Scientist: An arginine on a helix, just ahead of a loop, stands out at this site on the acyl-coenzyme A thioesterase THEM4 from Burkholderiales. The target sequence is: MQDRLQVHCFGCGTLNERGLHIKSRWDGGEFVCIWQPGPEHIGFPGYVYGGTIASVVDCHAIWASVSMHCRETAHDLNSGPPPFAVVTGSLRVNYLKPALVAQALELRARIVEHGERKSIVACSVRQGSVECATAEVITVRVKALG

The binder is an antibody Fv, numbered sequentially along each chain, and it starts as: VH: QVQLQESGPGLVAPSQSLSITCTVSGFSLTDYVVNWVRQPPGKGLEWLGMINGEGTTYYNSALKSRLSISKDNSKSQVFLKMNSLHTDDTARYYCARLKRTALDYWGQGTTLTVSS VL: DIVLTQSPASLSASVGETVTITCRASGNLDNFLAWYQQKQGKSPQLLVYYANKLADGVPSRFSGSGSGTQYSLKINSLQPEDFGSYYCQHHSVETLTFGGGTKLEIK

Here is the predicted structure of the unmutated complex.
């Protein structure tokens, strides 16, 4: 989904060579991202830095909300950027188990509440059967800045 | 309070053109998508097309060659044009607002009869 | 293009009964499905959006369920005002599609 826009976002931007380059898609009622950490994302040796997990969650949740707003406004991302932006209002991450750097993260997000401007997005972060983190993200739709 | 109201010619001969106006109140056409839907007598609902806040239009692929949707944001009006009418185009025509991926408000509809 | 197939096409039921109407899709809807009620001679009215969310003012005896390609509308404890036609609908960014409808008649 993120590949349809050419932006410099750290989380998903195709133009940011040092970014995380997350890719997300809908799978039923869940918004899914599979993302492989690299050696630059380490906190303790062998484990993913908690701030990296928060960054992937934040961007993934924003794109869940962007996807819903595009659908509701009949905006085709292939035609260019939408006339709105979505920003993070709050991000709460609960870290449950360490995440291994050698394994991909699977993020699954659900939109719990979707208003005209605010959305509440719940997200789980897993590696196989292990739930590494859960999160709640409040997103806010704003006017595009230019 | 959100309202939509259709107005049209009522009776039109085959091969002529239809023009129906949807007048809206209680919301801005720059903020919401408006859809056109028709219902032939005794039959189901058929989507015709829509126009988004930016003015981009999408059409039912089976009818696309005969349809044109436009709007005037300052007058709060959406327009449906359909060319080359057939008797099969006899139906009640509705406009409806899109919100939360569903049509939350509908006009009362206007009946078009295509008869020679 | 997504095709929505409703079943049954018609049914008769008594007041107080529970009925279920189904909508099958030719492809995954990702829960972007709505249900409408249309009474004779009236405009359709929204009942359910996002597969299972009740629209404002809709009685709790209505409920939507399903995922993927199969969805249902359930009406518990049928009331006299519930008879009429029911439609499912899917919206994607560029298209909107209705099911063929289900006519509910009171015995």
């Amino acid at each position: 989904m993120q590949d349809r826009l050419q932006v410099h976002c750290f989380g998903c931007g195709t133009l940011n060579e040092r970014g995380l380059h997350i890719k997300s898609r809908w799978d039923g009622g869940e918004f899914v991202c599979i993302w492989q950490p690299g050696p630059e994302h380490i906190g303790f040796p062998g484990y993913v830095y908690g701030g990296t997990i928060a960054s992937v969650v934040d961007c993934h949740a924003i794109w869940a909300s962007v996807s819903m707003h595009c659908r509701e406004t009949a905006h085709d991302l292939n035609s260019g950027p939408p006339p709105f932006a979505v920003v993070t209002g709050s991000l709460r991450v609960n870290y449950l188990k360490p995440a291994l750097v050698a394994q991909a993260l699977e993020l699954r997000a659900r939109i719990v509440e979707h208003g005209e401007r605010k959305s509440i997005v719940a997200c789980s972060v897993r590696q196989g059967s292990v739930e590494c983190a859960t999160a709640e993200v409040i997103t806010v739709r704003v006017k595009a800045l230019g | 309070q959100v309202q939509l109201q259709e107005s049209g010619p009522g009776l039109v001969a085959p091969s002529q053109s239809l023009s129906i106006t949807c007048t809206v109140s209680g919301f801005s056409l720059t903020d919401y998508v408006v859809n056109w839907v028709r219902q032939p007598p005794g039959k189901g609902l058929e989507w015709l097309g829509m126009i988004n806040g930016e003015g981009t239009t999408y059409y039912n692929s089976a009818l696309k060659s005969r349809l044109s949707i436009s709007k005037d944001n300052s007058k709060s009006q959406v327009f449906l044009k359909m060319n080359s009418l057939h008797t099969d185009d006899t139906a009640r025509y509705y406009c409806a607002r899109l919100k939360r991926t569903a049509l939350d408000y509908w006009g009362q509809g206007t009946t078009l009869t295509v008869s020679s | 293009d997504i095709v929505l197939t409703q079943s049954p096409a018609s049914l008769s039921a008594s007041v107080g009964e529970t009925v279920t109407i189904t909508c099958r899709a030719s492809g995954n809807l990702d829960n972007f499905l709505a249900w409408y009620q249309q009474k004779q001679g009236k405009s359709p009215q929204l009942l359910v959006y996002y597969a299972n969310k009740l629209a404002d003012g809709v009685p709790s005896r209505f409920s939507g369920s399903g995922s993927g390609t199969q969805y249902s509308l359930k009406i518990n404890s049928l009331q006299p005002e519930d008879f009429g036609s029911y439609y499912c609908q899917h919206h994607s960014v560029e298209t909107l599609t209705f099911g063929g409808g289900t006519k509910l008649e009171i015995k």

How does it meet that arginine?

Colleague: The target's R71 touches heavy T101 and light F32, H91 and V93. Heavy CDR-H2 lies along target A74 and H75, while heavy Y32 and K99 reach target E116. These structures and every shift in binding come from computation, not measurement. Each design is compared with the parent, the best one so far.

Scientist: What does heavy Y58L + light V93M do?

Colleague: It ranks far lower. In the parent, heavy Y58 hydrogen-bonds to the backbone of target A74, and light V93 nestles against R71, A74, H75 and D76. Leucine cannot make that bond, and methionine may be too long for valine's spot. The design has no reliable pose, so either could be responsible.

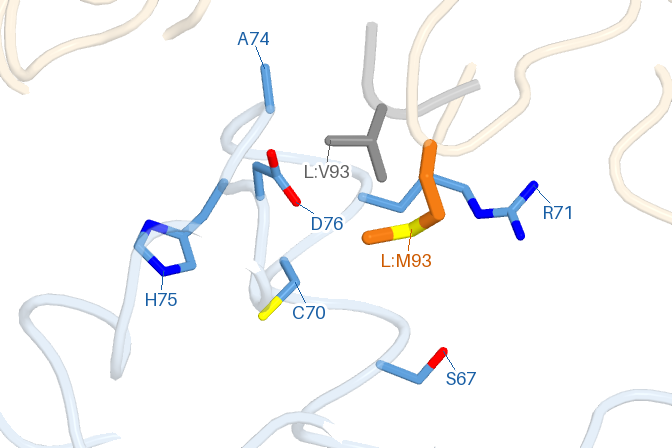
Light V93M beside target R71, A74, H75 and D76, with the old side chain gray, the new one orange and target residues blue. The close-ups each come from a single predicted structure, whose polar contacts are dashed; the description keeps to bonds found in a majority of the models.

Scientist: And light F32Y + light Y50W?

Colleague: The pair is predicted to be severely damaging. Light F32 rests against target M68 and R71, while light Y50 touches M68 and hydrogen-bonds to E72. Both neighbors grow and Y50 loses its hydroxyl, so crowding or the missing bond could matter, but no dependable complex emerges to show which.

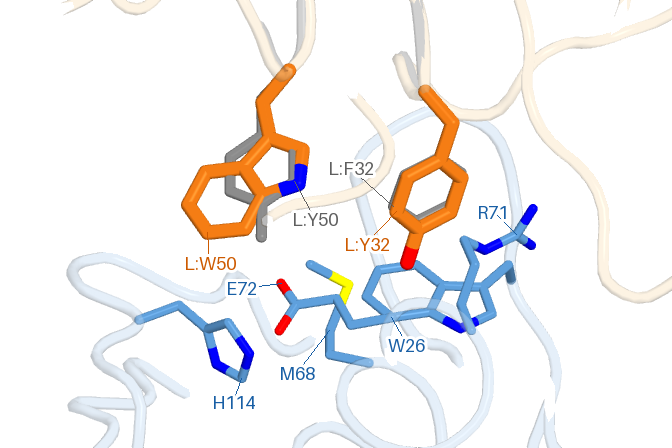
Light F32Y + light Y50W overlaid on the parent's pose, near target M68, R71 and E72.

Scientist: How about heavy T101S + light N31G?

Colleague: It ranks about level, and the parent stays. Heavy position 101 gives up packing against target R71, but its backbone and that of heavy R100 now hydrogen-bond to E72. Light N31 only grazed G29, so glycine sacrifices little there, though light H91 loses a bond to R71's backbone. Gains and losses may cancel.

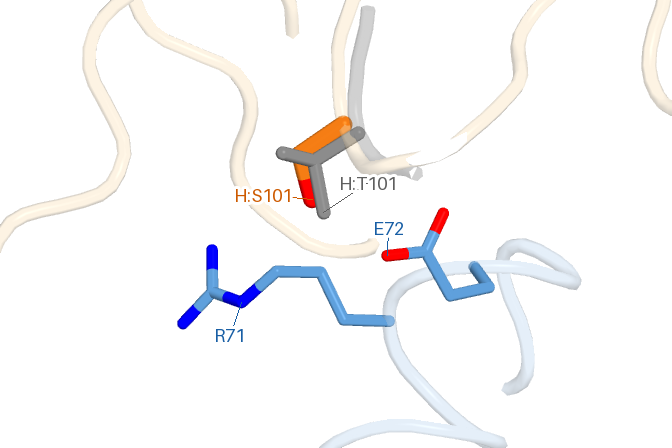
Heavy T101S beside target R71 and E72.

Scientist: What happens with heavy R100S + heavy T101E?

Colleague: It underperforms badly in silico. In the parent's CDR-H3, R100 brushes target E72 and H114, and T101 leans on R71. Removing a positive charge and adding a negative one near E72 could cause repulsion, although without a trustworthy pose that is only an inference.

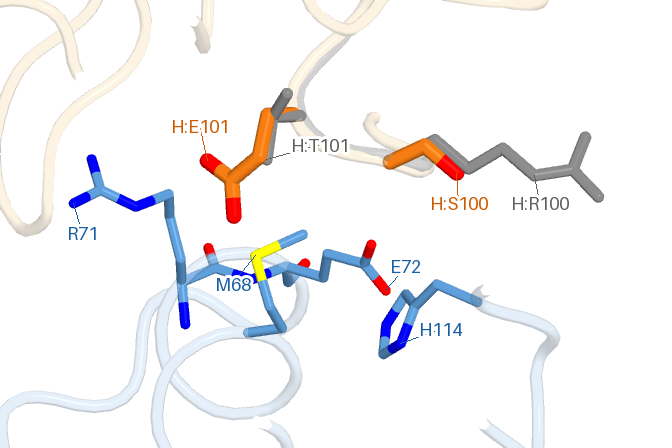
Heavy R100S + heavy T101E overlaid on the parent's pose, near target R71, E72 and H114.

Scientist: And heavy D31Y + light H91Y?

Colleague: This design ranks higher and becomes the parent. Heavy D31 in CDR-H1 had no lasting contact, whereas tyrosine hydrogen-bonds to target H69 and lies against T73, E116 and R141. A ring with a polar tip seems suited to that mixed surface. Light Y91 still packs against R71 and bonds to its backbone, though the main-chain bond H91 made is gone. Elsewhere, heavy K99 loses its salt bridge to E116 and light Y50 its bond to E72. Heavy Y31 is the visible gain, but the credit belongs to the pair.

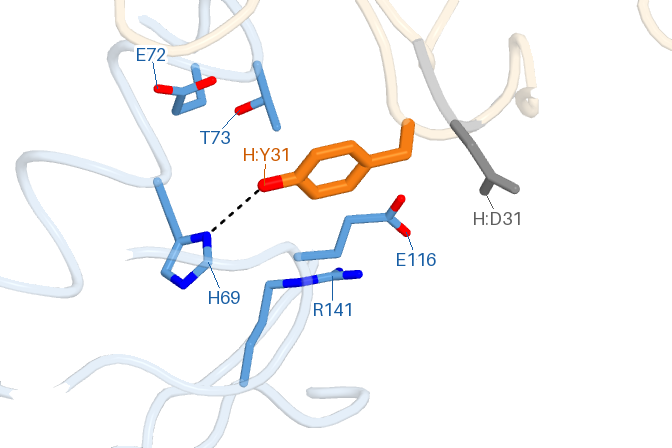
Heavy D31Y among target H69, T73, E116 and R141.

Scientist: Where does heavy R100K + light D30S land?

Colleague: Below the parent. Heavy position 100 keeps its backbone hydrogen bond to target E72. Light D30 in CDR-L1, however, packed against W26 and bonded to the backbones of G28 and G29, while serine merely touches G28. Losing that hold on the loop may be the cost, even though light Y50 regains its bond to E72.

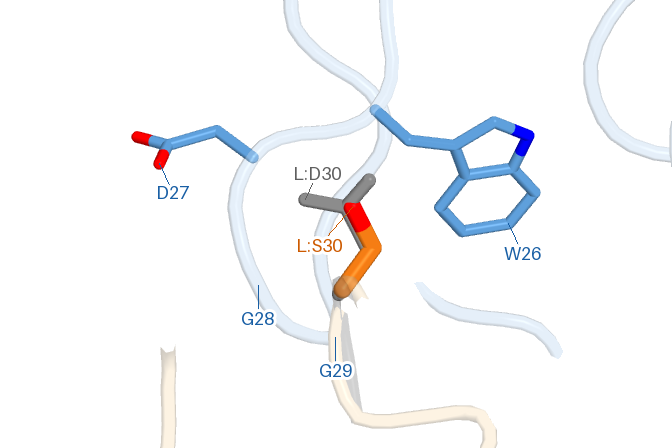
Light D30S beside target W26, G28 and G29.

Scientist: What of heavy R100H + light F32I?

Colleague: It outperforms the parent in silico, and both mutations carry forward. Heavy H100 keeps the backbone bond to target E72. Light I32 retains R71 but gives up the phenylalanine's contacts with W26 and M68, and light V93 slips off R71. The contacts don't explain this improvement.

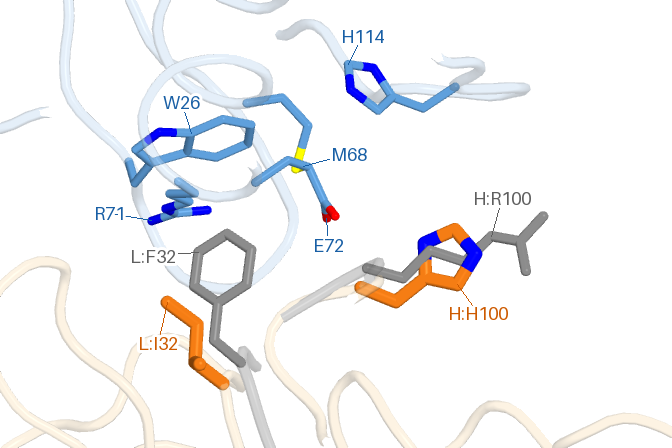
Heavy R100H + light F32I near target W26, M68, R71 and E72.

Scientist: Then heavy G53L + heavy K99R?

Colleague: The combination is predicted to be advantageous, making it the new parent. Heavy G53 in CDR-H2 made no consistent contact. Leucine lays a hydrophobic side chain against target T73, P83 and F84, and its backbone bonds to that of T73. Heavy K99 only skimmed E72, but arginine, with its longer reach and several hydrogen-bond donors, forms a salt bridge there and bonds to the backbone of H114. Either or both could help. Meanwhile, heavy E54 regains a bond to H75, and heavy Y58 loses its bond to A74.

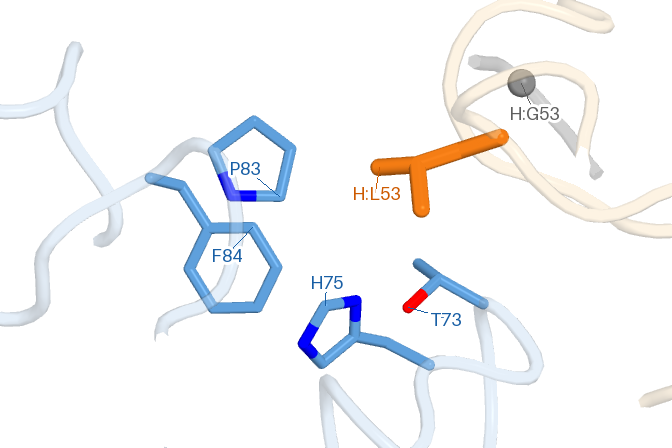
Heavy G53L beside target T73, P83 and F84.

Scientist: How does heavy L53F + heavy L98Y fare?

Colleague: It ranks much lower, with no convincing pose. A rigid ring may not fit where heavy L53 meets target T73, P83 and F84. Heavy L98 hardly reaches R71 and E72, but a bulkier tyrosine could disturb the base of CDR-H3.

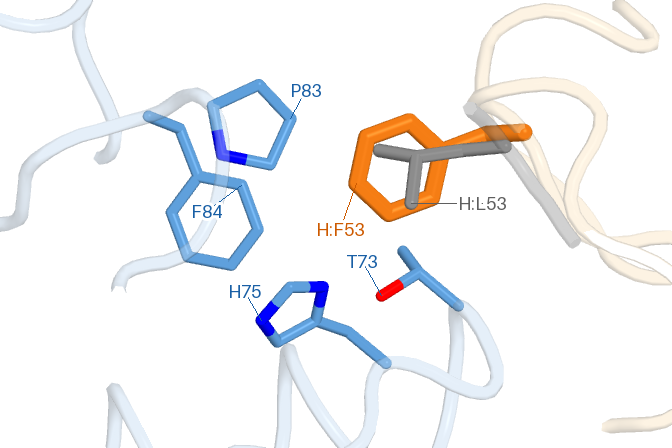
Heavy L53F overlaid on the parent's pose, near target T73, P83 and F84.

Scientist: And heavy Y32R + heavy N52M?

Colleague: These are predicted to be highly damaging, and the placement becomes uncertain. Heavy Y32 lies against target E116, and heavy N52 both touches A74 and hydrogen-bonds to its backbone. Methionine lacks the amide for that bond. Arginine might in principle pair with E116, but this design gives no sign of a benefit.

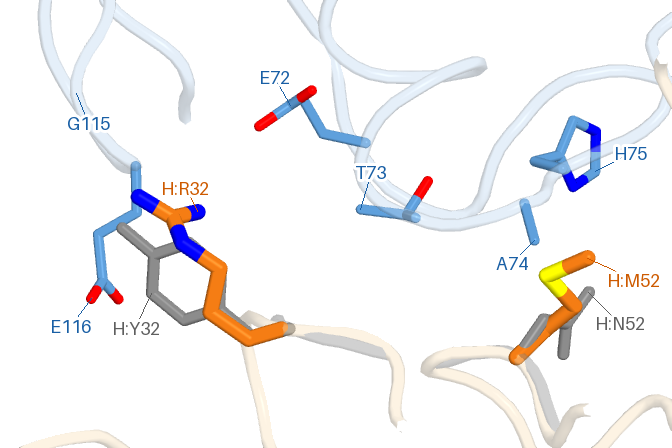
Heavy Y32R + heavy N52M overlaid on the parent's pose, near target A74 and E116.

Scientist: What about heavy Y31I + heavy Y58N?

Colleague: That falls far down the ranking. In this parent, heavy Y31 hydrogen-bonds to target H69 and H114 and spreads across H69, E72, T73, E116 and R141. Isoleucine has neither the reach nor the hydroxyl. Heavy Y58 now only brushes A74 and D76, which points toward position 31, but there is no reliable pose to confirm it.

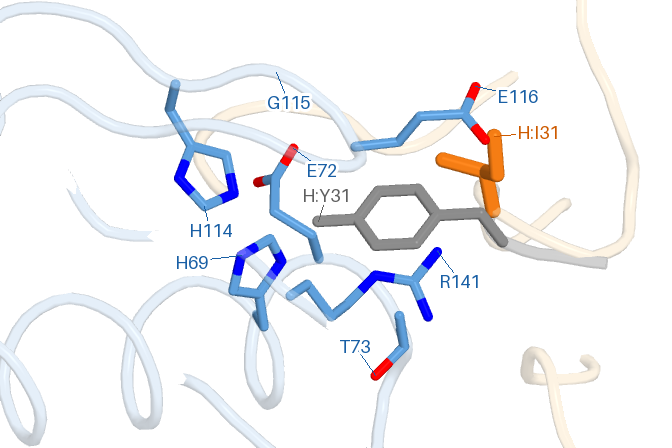
Heavy Y31I overlaid on the parent's pose, near target H69, T73, H114, E116 and R141.

Scientist: And heavy V33I + heavy Y58K?

Colleague: It underperforms sharply in silico and lacks a credible pose. Heavy V33 sits against target T73, where an extra carbon might not fit. Heavy Y58 could also matter more than its faint contacts suggest, perhaps by supporting CDR-H2. Every design replacing it ranks far lower, though always with a second mutation.

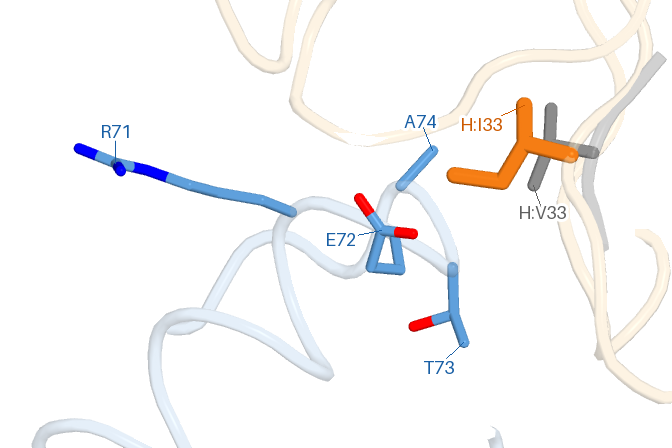
Heavy V33I overlaid on the parent's pose, near target T73 and A74.

Scientist: What comes of heavy Y31R + light Y91Q?

Colleague: A large drop in rank. Light Q91 preserves the tyrosine's contacts with target R71. Heavy R31 forms a salt bridge with E116, but abandons the rest of Y31's patch and approaches the like-charged target R117. Heavy R99 also loses its bonds to E72 and H114, and heavy L53 its backbone bond to T73. The new salt bridge seems a poor trade for that network.

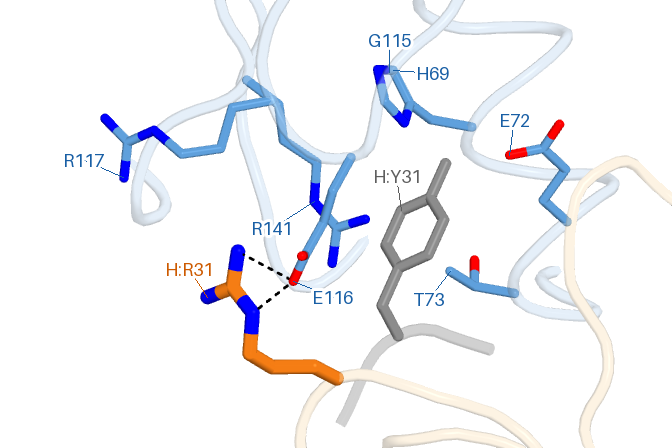
Heavy Y31R near target H69, E116, R117 and R141.

Scientist: And heavy T101S + light E94K?

Colleague: This ranks above the parent and replaces it. Light E94 in CDR-L3 placed a negative charge near target D76, whereas lysine packs against D76 and forms a salt bridge. Heavy position 101 only grazes R71 and E72 either way. T101S also appeared in the design that ranked level, so the charge reversal is the likelier cause, though neither mutation is isolated.

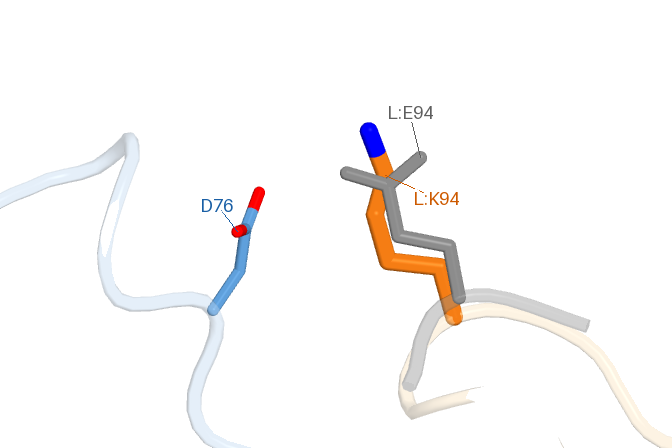
Light E94K beside target D76.

Scientist: Which design is best overall?

Colleague: That one, which ranks far above the start and has a confidently predicted interface. It carries heavy D31Y + G53L + K99R + R100H + T101S and light F32I + H91Y + E94K, giving: VH: QVQLQESGPGLVAPSQSLSITCTVSGFSLTYYVVNWVRQPPGKGLEWLGMINLEGTTYYNSALKSRLSISKDNSKSQVFLKMNSLHTDDTARYYCARLRHSALDYWGQGTTLTVSS VL: DIVLTQSPASLSASVGETVTITCRASGNLDNILAWYQQKQGKSPQLLVYYANKLADGVPSRFSGSGSGTQYSLKINSLQPEDFGSYYCQHYSVKTLTFGGGTKLEIK

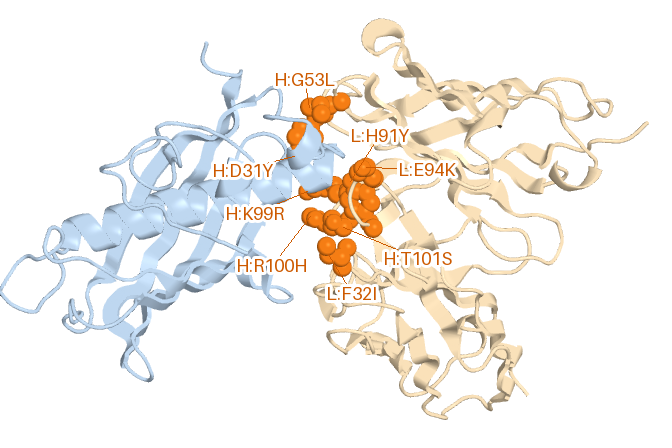
The final complex, with the target pale blue, the binder pale orange and side chains that differ from the start as orange spheres.

Scientist: So what does this target want from a binder?

Colleague: The predictions favor surrounding target R71 with light I32, Y91 and V93, and meeting E72 and D76 with positive charges at heavy 99 and light 94. They favor tyrosine at heavy 31 for the patch around H69 and E116, and leucine at heavy 53 against T73, P83 and F84. Polar side chains at heavy N52, heavy E54 and light D30 supply hydrogen bonds to A74, H75 and G28.

They disfavor designs that put acidic residues near target E72 or D76, remove the tyrosines at heavy 31 or 58, or add bulk at heavy 33, heavy 53, light 50 or light 93. Because the mutations come in pairs, each lesson about a single position remains an inference.